# Editing an antibody interface on a Microbacterium Vgr OB-fold protein

The binder, an antibody Fv, covered a patch of strands and adjoining loops on a Gp5/type VI secretion system Vgr OB-fold domain-containing protein from Microbacterium. All structures and binding effects described here were computed, and none was tested experimentally.

Target sequence: MPLHRATVLDSADPLGLGRLSVDVPSVGVASIWALPVIPFGARRHRPPEPGTAVWIEFEEGDLSRPVVLGTIPTPE

Starting heavy and light chains: VH: QVQLQQSGTELMRPGASVKISCKAFGYTVTDSAMNWMKQRPGQGLDWIGYILYYNDKTTNNRKFKGKATLTVDRSSSTAYMELSSLTSEDSAVYYCARMLLSLVYFDYWGQGTLVTVSA VL: DIVLTQSPTYLAVSLGQRATISCRASESVSSSSSSYLHWYQQKPGQPPKLLIYRASDLESGIPARFSGSGSRTDFTLTINPVETDDVATYYCQQVRGRPFTFGSGTKLEIK

Predicted starting complex, target first:
Amino acid sequence: MPLHRATVLDSADPLGLGRLSVDVPSVGVASIWALPVIPFGARRHRPPEPGTAVWIEFEEGDLSRPVVLGTIPTPE
Amino acid sequence: QVQLQQSGTELMRPGASVKISCKAFGYTVTDSAMNWMKQRPGQGLDWIGYILYYNDKTTNNRKFKGKATLTVDRSSSTAYMELSSLTSEDSAVYYCARMLLSLVYFDYWGQGTLVTVSA
Amino acid sequence: DIVLTQSPTYLAVSLGQRATISCRASESVSSSSSSYLHWYQQKPGQPPKLLIYRASDLESGIPARFSGSGSRTDFTLTINPVETDDVATYYCQQVRGRPFTFGSGTKLEIK
Repeated sequence: MPLHRATVLDSADPLGLGRLSVDVPSVGVASIWALPVIPFGARRHRPPEPGTAVWIEFEEGDLSRPVVLGTIPTPE
Repeated sequence: QVQLQQSGTELMRPGASVKISCKAFGYTVTDSAMNWMKQRPGQGLDWIGYILYYNDKTTNNRKFKGKATLTVDRSSSTAYMELSSLTSEDSAVYYCARMLLSLVYFDYWGQGTLVTVSA
Repeated sequence: DIVLTQSPTYLAVSLGQRATISCRASESVSSSSSSYLHWYQQKPGQPPKLLIYRASDLESGIPARFSGSGSRTDFTLTINPVETDDVATYYCQQVRGRPFTFGSGTKLEIK
């Protein structure tokens, strides 16, 4: 499945599931809530700020099932 | 085509319990929540709560704590709401509505189930 | 709880004219880039029907004469031009915070 670049819009998940709202221009969807992948054994303290660039995929290619894989590093 | 089909009208006595069903068609329920709303005749809508299909986790409006119990059967794609200790205040139309986990709006609603509680 | 106050409660509009319905939230229902405010239409004996989501996005299959605007605490549903099929009660809803809440409703009639 192809990766998509996305931008974090919001982290205050109305369902309390630790999700991020993202804008995904490559597929024309905006403000969709995506689950982040948590590395095995990792602890998460703070959600990324709005404007953070991230990589996402869609489970089974389903546009209603986005998953955030991680941040896209900023160039130096 | 996405469709939600609710069970039929219930005529109930005070103190009884009733269980309303909402069967989902035309989509995979596992990444969704089922929301329930109450609407008394000629009045607005009250949100009762939702249940997540994949883990049965519920979130209820405090206003309905102890009144409404939400369950799901993933194998039949059916959500249920049980109303306990019925009073005349529970007489209303009850709606189920789909919410995909990635989207936070109610795009498809069941046809409604009328519950009437009378002495 | 976030209270949504709709005005007017009752609205009578001539065919072909513009109808404007206001929804005011007791606290912001927006982030920097999204508003978690939706509009529904309900005709007697029918369930509510989603018209506008995220304040201004038109739901698939809804005529373009419906539009939404606003942010934070002040939102507007506009119907232009009003047609006979638009006789209904209109509700705003917020999903920014739980419990999710609905406005008290605005009943639209043709005069």

Numbering was sequential along each chain. Initially, heavy CDR3 lay against target Pro14, Trp33 and Pro66, both chains met target Leu15, and light CDR1 covered target Leu9 and Asp10. Each trial was compared with the incumbent, the best design up to that point.

## The loops around target Asp10 and Trp33

Trial 1 put tyrosine in place of heavy Asp31, arginine in place of heavy Leu101, threonine in place of light Tyr36 and alanine in place of light Phe100. Respectively, the old residues had a salt bridge to target Arg65, a backbone hydrogen bond to Arg19, contacts with Asp10 and Trp33, and a faint touch on Pro14 and Leu15. The set was predicted to diminish binding greatly. No reliable pose emerged, so no single edit could be blamed.

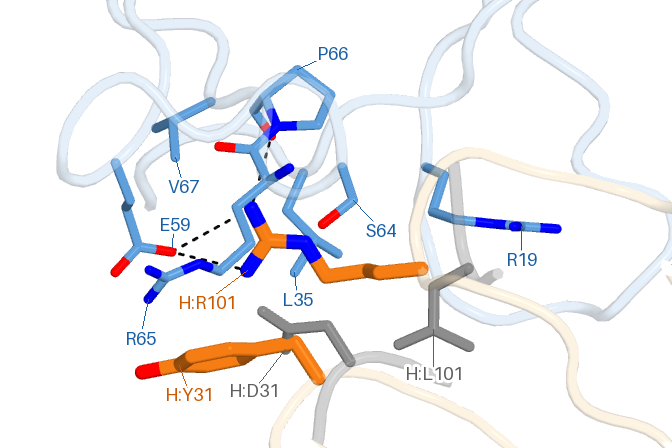
Heavy Leu101 to arginine and Asp31 to tyrosine near target Arg19 and Arg65, with old side chains gray, new ones orange and target residues blue. Here and below, any dashes link polar atoms that lie close in one sampled model; a bond that most other predictions lack is treated as absent in the text.

Trial 2 placed glycine at light Ser32, which had grazed target Leu9 and Pro50. This was predicted to boost binding, and the glycine was kept. Light Ser31 gained a hydrogen bond to target Asp10, light Ser33 paired backbones with Leu9, and heavy Val104 reached Leu15. Light Ser34 lost its bond to target Ser31, and light Arg96 its salt bridge to Asp10. Glycine's flexibility probably let the loop settle against the strand.

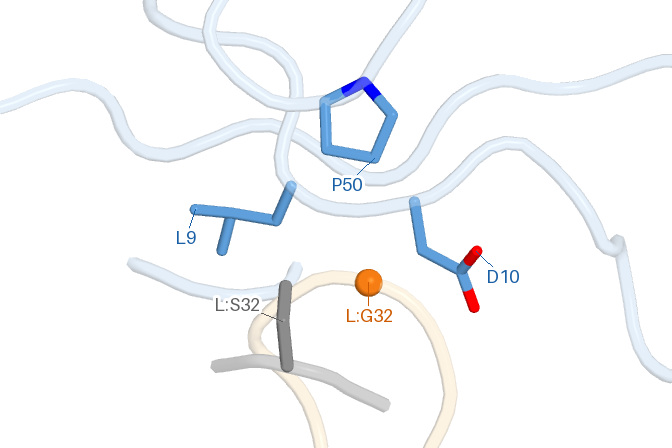
Light Ser32 to glycine beside target Leu9, Asp10 and Pro50.

Trial 3 combined glycine in place of heavy Val104, which packed against target Pro14, Leu15 and Trp33, with leucine in place of light Ser34, which skimmed target Leu9, Ser21 and Ser31. Predicted binding diminished sharply, and the pose was uncertain. Removing the valine side chain may have left a cavity.

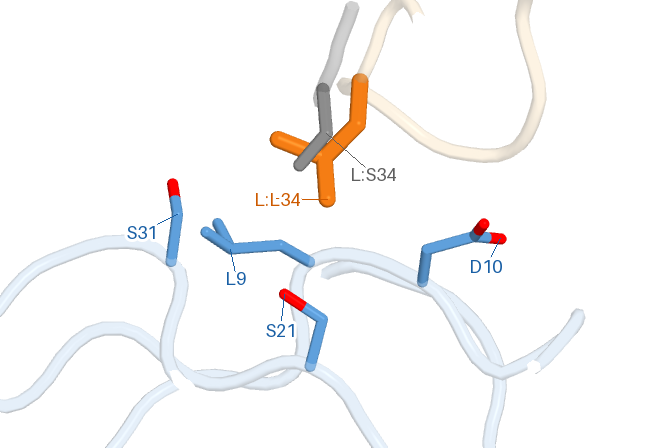
Light Ser34 to leucine near target Leu9, Asp10, Ser21 and Ser31.

In trial 4, lysine replaced light Tyr36 and leucine replaced light Phe100. The tyrosine had hydrogen-bonded to target Asp10 and rested on Pro14 and Trp33, while the phenylalanine only brushed Pro14 and Leu15. The pair was predicted to diminish binding greatly and yielded no dependable pose. Lysine could complement the aspartate's charge but would presumably lack the ring's packing.

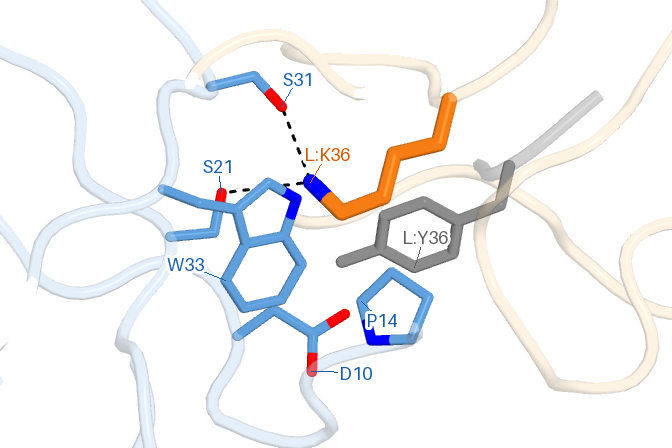
Light Tyr36 to lysine near target Asp10, Pro14 and Trp33.

Trial 5 introduced proline in place of heavy Asp31, with valine, alanine and serine in place of light Ser31, Ser34 and Arg54. Apart from the marginal Ser34, these had made polar contacts with target Arg65, Asp10 and the Ala30–Ser31 backbone, respectively. The edits were predicted to diminish binding. The pose was unresolved, though lost polar partners offered a plausible cause.

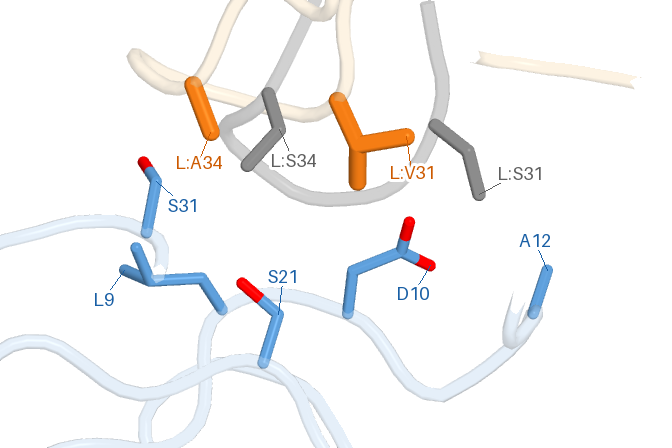
Light Ser31 to valine and Ser34 to alanine near target Leu9, Asp10 and Ser21.

Trial 6 put arginine in place of light Gly32, histidine in place of light Arg54, and asparagine in place of both light Tyr36 and Arg98. The glycine had skirted target Leu9, the tyrosine had engaged Asp10 and Trp33, and the arginines had bonded to the target backbone at Ala30–Ser31 and Pro14–Leu15. Predicted binding was greatly diminished. Without a credible pose, the effects could not be separated.

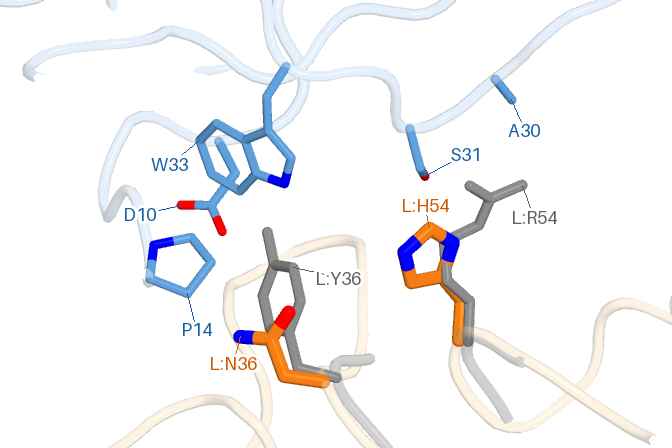
Light Arg54 to histidine and Tyr36 to asparagine near target Asp10, Ala30, Ser31 and Trp33.

Trial 7 used tyrosine in place of heavy Val104 and light Arg98, both on target Leu15, isoleucine in place of light Ser33, on Leu9, and tryptophan in place of light Tyr36, on Asp10 and Trp33. Together they were predicted to diminish binding severely. No trustworthy pose was found, perhaps because the new side chains crowded the interface.

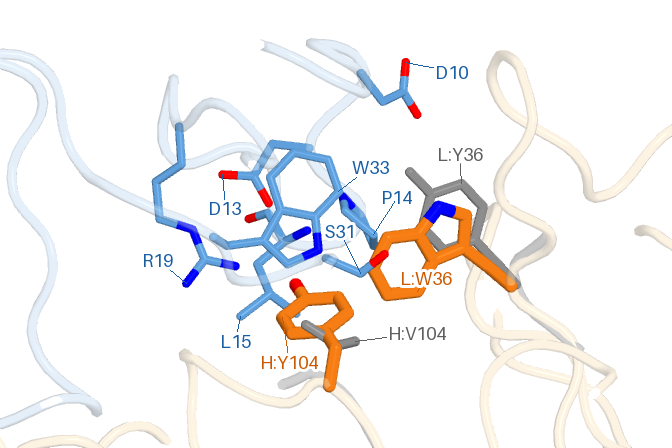
Heavy Val104 to tyrosine and light Tyr36 to tryptophan, laid onto the incumbent's pose near target Asp10, Pro14 and Trp33.

## Heavy CDR3 and the surroundings of target Leu15

Trial 8 put isoleucine in place of heavy Ser102 and arginine in place of heavy Leu103. The serine had hydrogen-bonded to the backbones of target Trp33 and Ser64, while the leucine scarcely reached Ile32. The pair was predicted to boost binding greatly and was carried forward. Ile102 kept the Trp33 pairing and packed against target Ile32, Ser64 and Pro66. Arg103 bonded to the Ala30 backbone, and heavy Asp31 to Ser64. Light Arg54 lost its backbone bonds, and heavy Val104 left Trp33. Better nonpolar packing and the new bonds probably outweighed these losses, although neither edit was isolated.

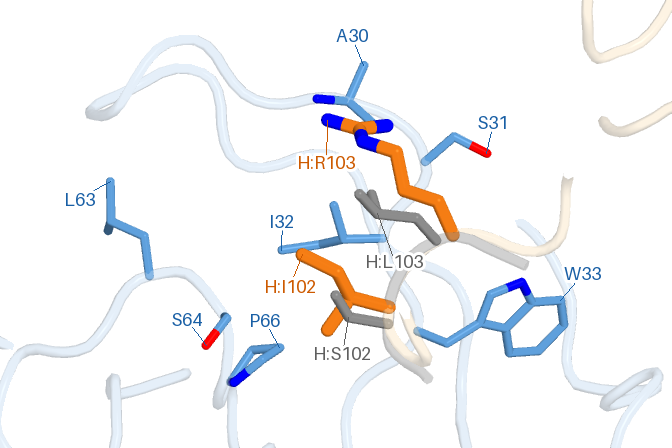
Heavy Ser102 to isoleucine and Leu103 to arginine beside target Ala30, Ile32, Trp33 and Pro66.

Trial 9 placed asparagine at heavy Tyr50, which packed against target Leu15, and proline at heavy Val104, which lay on Pro14 and Leu15. A large drop in binding was predicted. Asn50 hardly reached Leu15, Pro104 sat against Pro14 and Trp33 instead, and light Arg98 lost its bond to the Leu15 backbone. Uncovering this hydrophobic target residue was a likely cost.

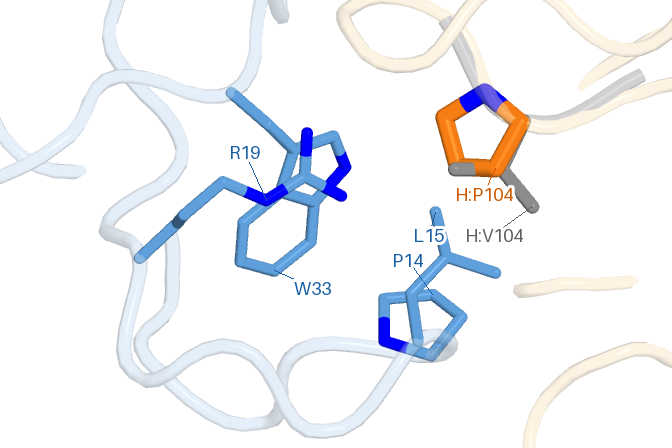
Heavy Val104 to proline near target Pro14, Leu15 and Trp33.

Trial 10 tested tryptophan alone in place of heavy Tyr50, on target Leu15. It was predicted to diminish binding. The larger ring still packed there, but light Arg98 again lost its Leu15 bond, suggesting that tyrosine fitted this shared space better.

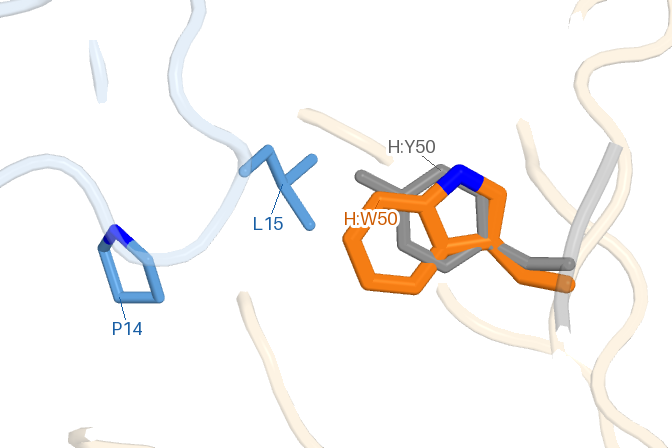
Heavy Tyr50 to tryptophan beside target Pro14 and Leu15.

Trial 11 put proline in place of heavy Arg103, with leucine, asparagine and glutamine in place of light Ser34, Asp57 and Arg98. The arginines had bonded to the backbones of target Ala30 and Leu15, respectively; the serine made only glancing contact and the aspartate no steady one. Predicted binding diminished steeply, with no reliable pose. Proline, unable to donate a hydrogen bond, may also have distorted heavy CDR3.

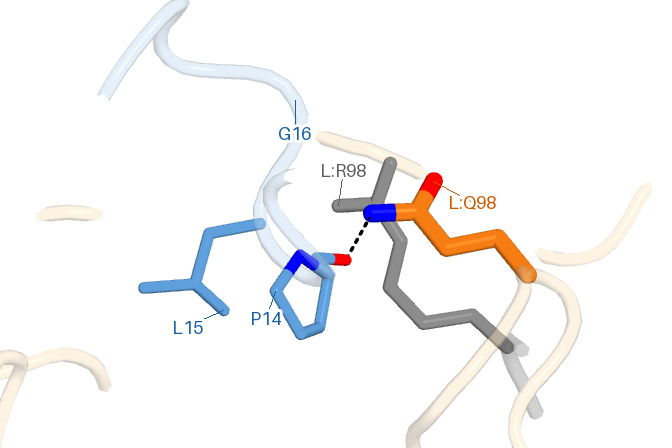
Light Arg98 to glutamine near target Pro14, Leu15 and Gly16.

## Contacts from target Leu9 to Pro66

Trial 12 introduced glutamate in place of heavy Lys57, aspartate in place of heavy Val104, leucine in place of light Ser33 and tryptophan in place of light Phe100. The lysine had no steady contact, the serine lay along target Leu9, and the valine packed against Pro14 and Leu15, which the phenylalanine merely grazed. The set was predicted to boost binding and became the incumbent. Asp104 hydrogen-bonded to target Trp33, Trp100 covered Pro14 and Leu15, and Leu33 kept the Leu9 pairing while reaching Pro50. Glu57 made no lasting contact, and light Arg54 switched its bond from target Ser31 to Ser21. The tryptophan may have taken over the valine's packing role, but credit could not be assigned.

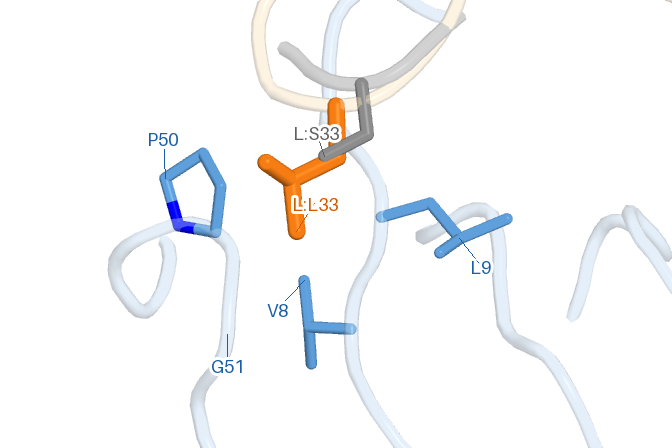
Light Ser33 to leucine beside target Val8, Leu9, Pro50 and Gly51.

Trial 13 placed leucine alone at light Ser34, which skimmed target Leu9, Asp10 and Ser21. Predicted binding was essentially unchanged, and the serine stayed. Leucine packed against Leu9 and Asp10, but light Arg54 lost contact with target Ser21 and Ser31, a possible offset. This tolerance pointed toward the accompanying edits in trials 3 and 11, although their backgrounds differed.

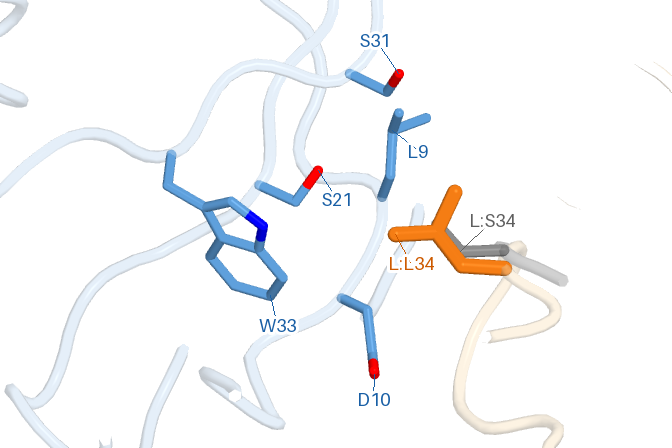
Light Ser34 to leucine near target Leu9, Asp10, Ser21 and Trp33.

Trial 14 combined valine in place of heavy Ile102, which packed against target Ile32, Ser64 and Pro66, with lysine in place of light Ser31, which bonded to Asp10. These were predicted to diminish binding greatly. Lysine formed a salt bridge with Asp10, but light Gly32 lost its backbone bond to that residue. The shorter valine missed Ile32, and heavy Met99 left Leu15. Charge pairing apparently could not compensate for the looser fit.

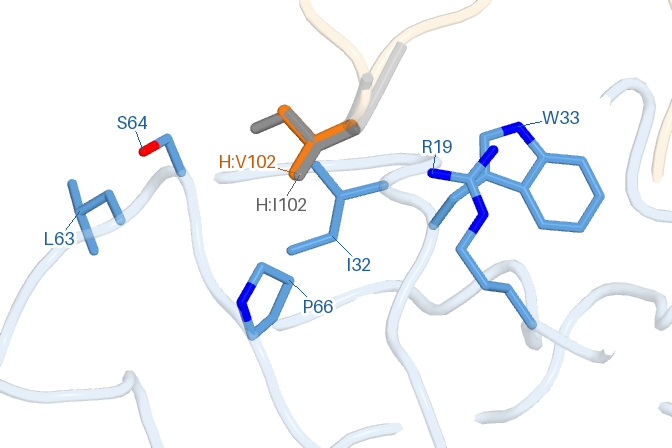
Heavy Ile102 to valine near target Ile32, Trp33, Ser64 and Pro66.

Trial 15 put threonine in place of heavy Arg103, with histidine, arginine and serine in place of light Leu33, Tyr36 and Arg54. In order, the old residues had engaged target Ala30, Leu9 and Pro50, Asp10 and Trp33, and Ser21 and Ser31. The prediction was for greatly diminished binding. His33 preserved the leucine's contacts and Arg36 formed a salt bridge with Asp10, though light Gly32 again lost its bond there. Thr103 and Ser54, probably too short, gave up the bonds to Ala30 and Ser21.

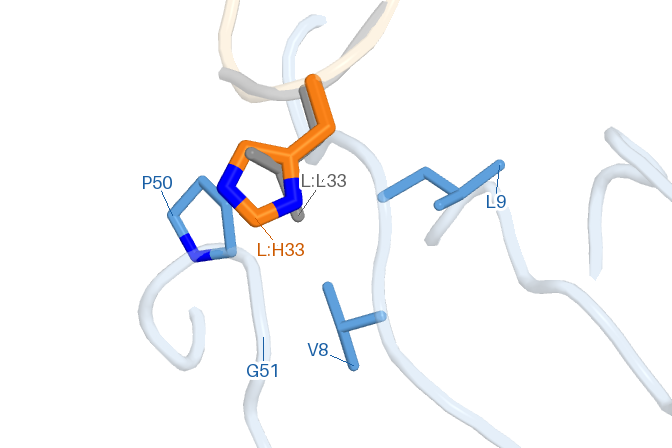
Light Leu33 to histidine beside target Leu9, Pro50 and Gly51.

Trial 16 tested glutamine in place of light Arg98, which by then bonded to the backbone of target Pro14. Binding was predicted to stay about the same, and the arginine was retained. Glutamine made the same bond, suggesting that a hydrogen-bond donor mattered more here than charge.

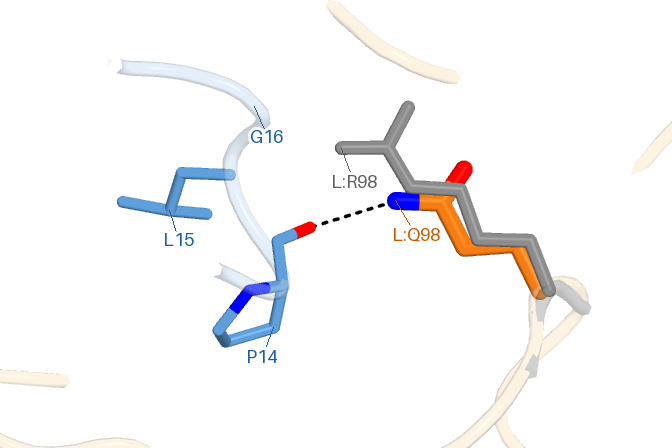
Light Arg98 to glutamine beside target Pro14, Leu15 and Gly16.

## The interface as a whole

The best design came from trial 12. It carried heavy Glu57, Ile102, Arg103 and Asp104 with light Gly32, Leu33 and Trp100. Its interface was modelled with confidence, and it was predicted to bind far better than the starting design.

Final sequences: VH: QVQLQQSGTELMRPGASVKISCKAFGYTVTDSAMNWMKQRPGQGLDWIGYILYYNDETTNNRKFKGKATLTVDRSSSTAYMELSSLTSEDSAVYYCARMLLIRDYFDYWGQGTLVTVSA VL: DIVLTQSPTYLAVSLGQRATISCRASESVSSGLSSYLHWYQQKPGQPPKLLIYRASDLESGIPARFSGSGSRTDFTLTINPVETDDVATYYCQQVRGRPWTFGSGTKLEIK

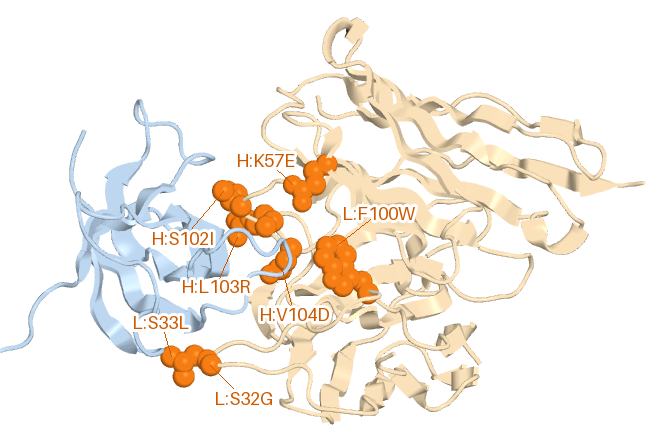
The final complex, with the target pale blue, the binder pale orange and side chains that differ from the start as orange spheres.

The predictions favored nonpolar cover on three parts of the target: heavy Ile102 on Ile32 and Pro66; heavy Tyr50, heavy Met99 and light Trp100 around Leu15; and light Leu33 on Leu9 and Pro50, next to a flexible Gly32. They also favored backbone pairing with target Leu9 and Trp33, and neutral donors at light Ser31 and Tyr36 for target Asp10. Long donors at heavy 103 and light 54 and 98 reached target Ala30, Ser21 and Pro14, while heavy Asp31 and Asp104 met target Arg65 and Trp33. Light 34 tolerated leucine, and light 98 glutamine.

The predictions argued against tryptophan at heavy 50. They also disfavored replacing light Tyr36, shortening heavy 50, 102 or 103 or light 54, and adding positive charge opposite target Asp10, although that evidence came only from combined edits.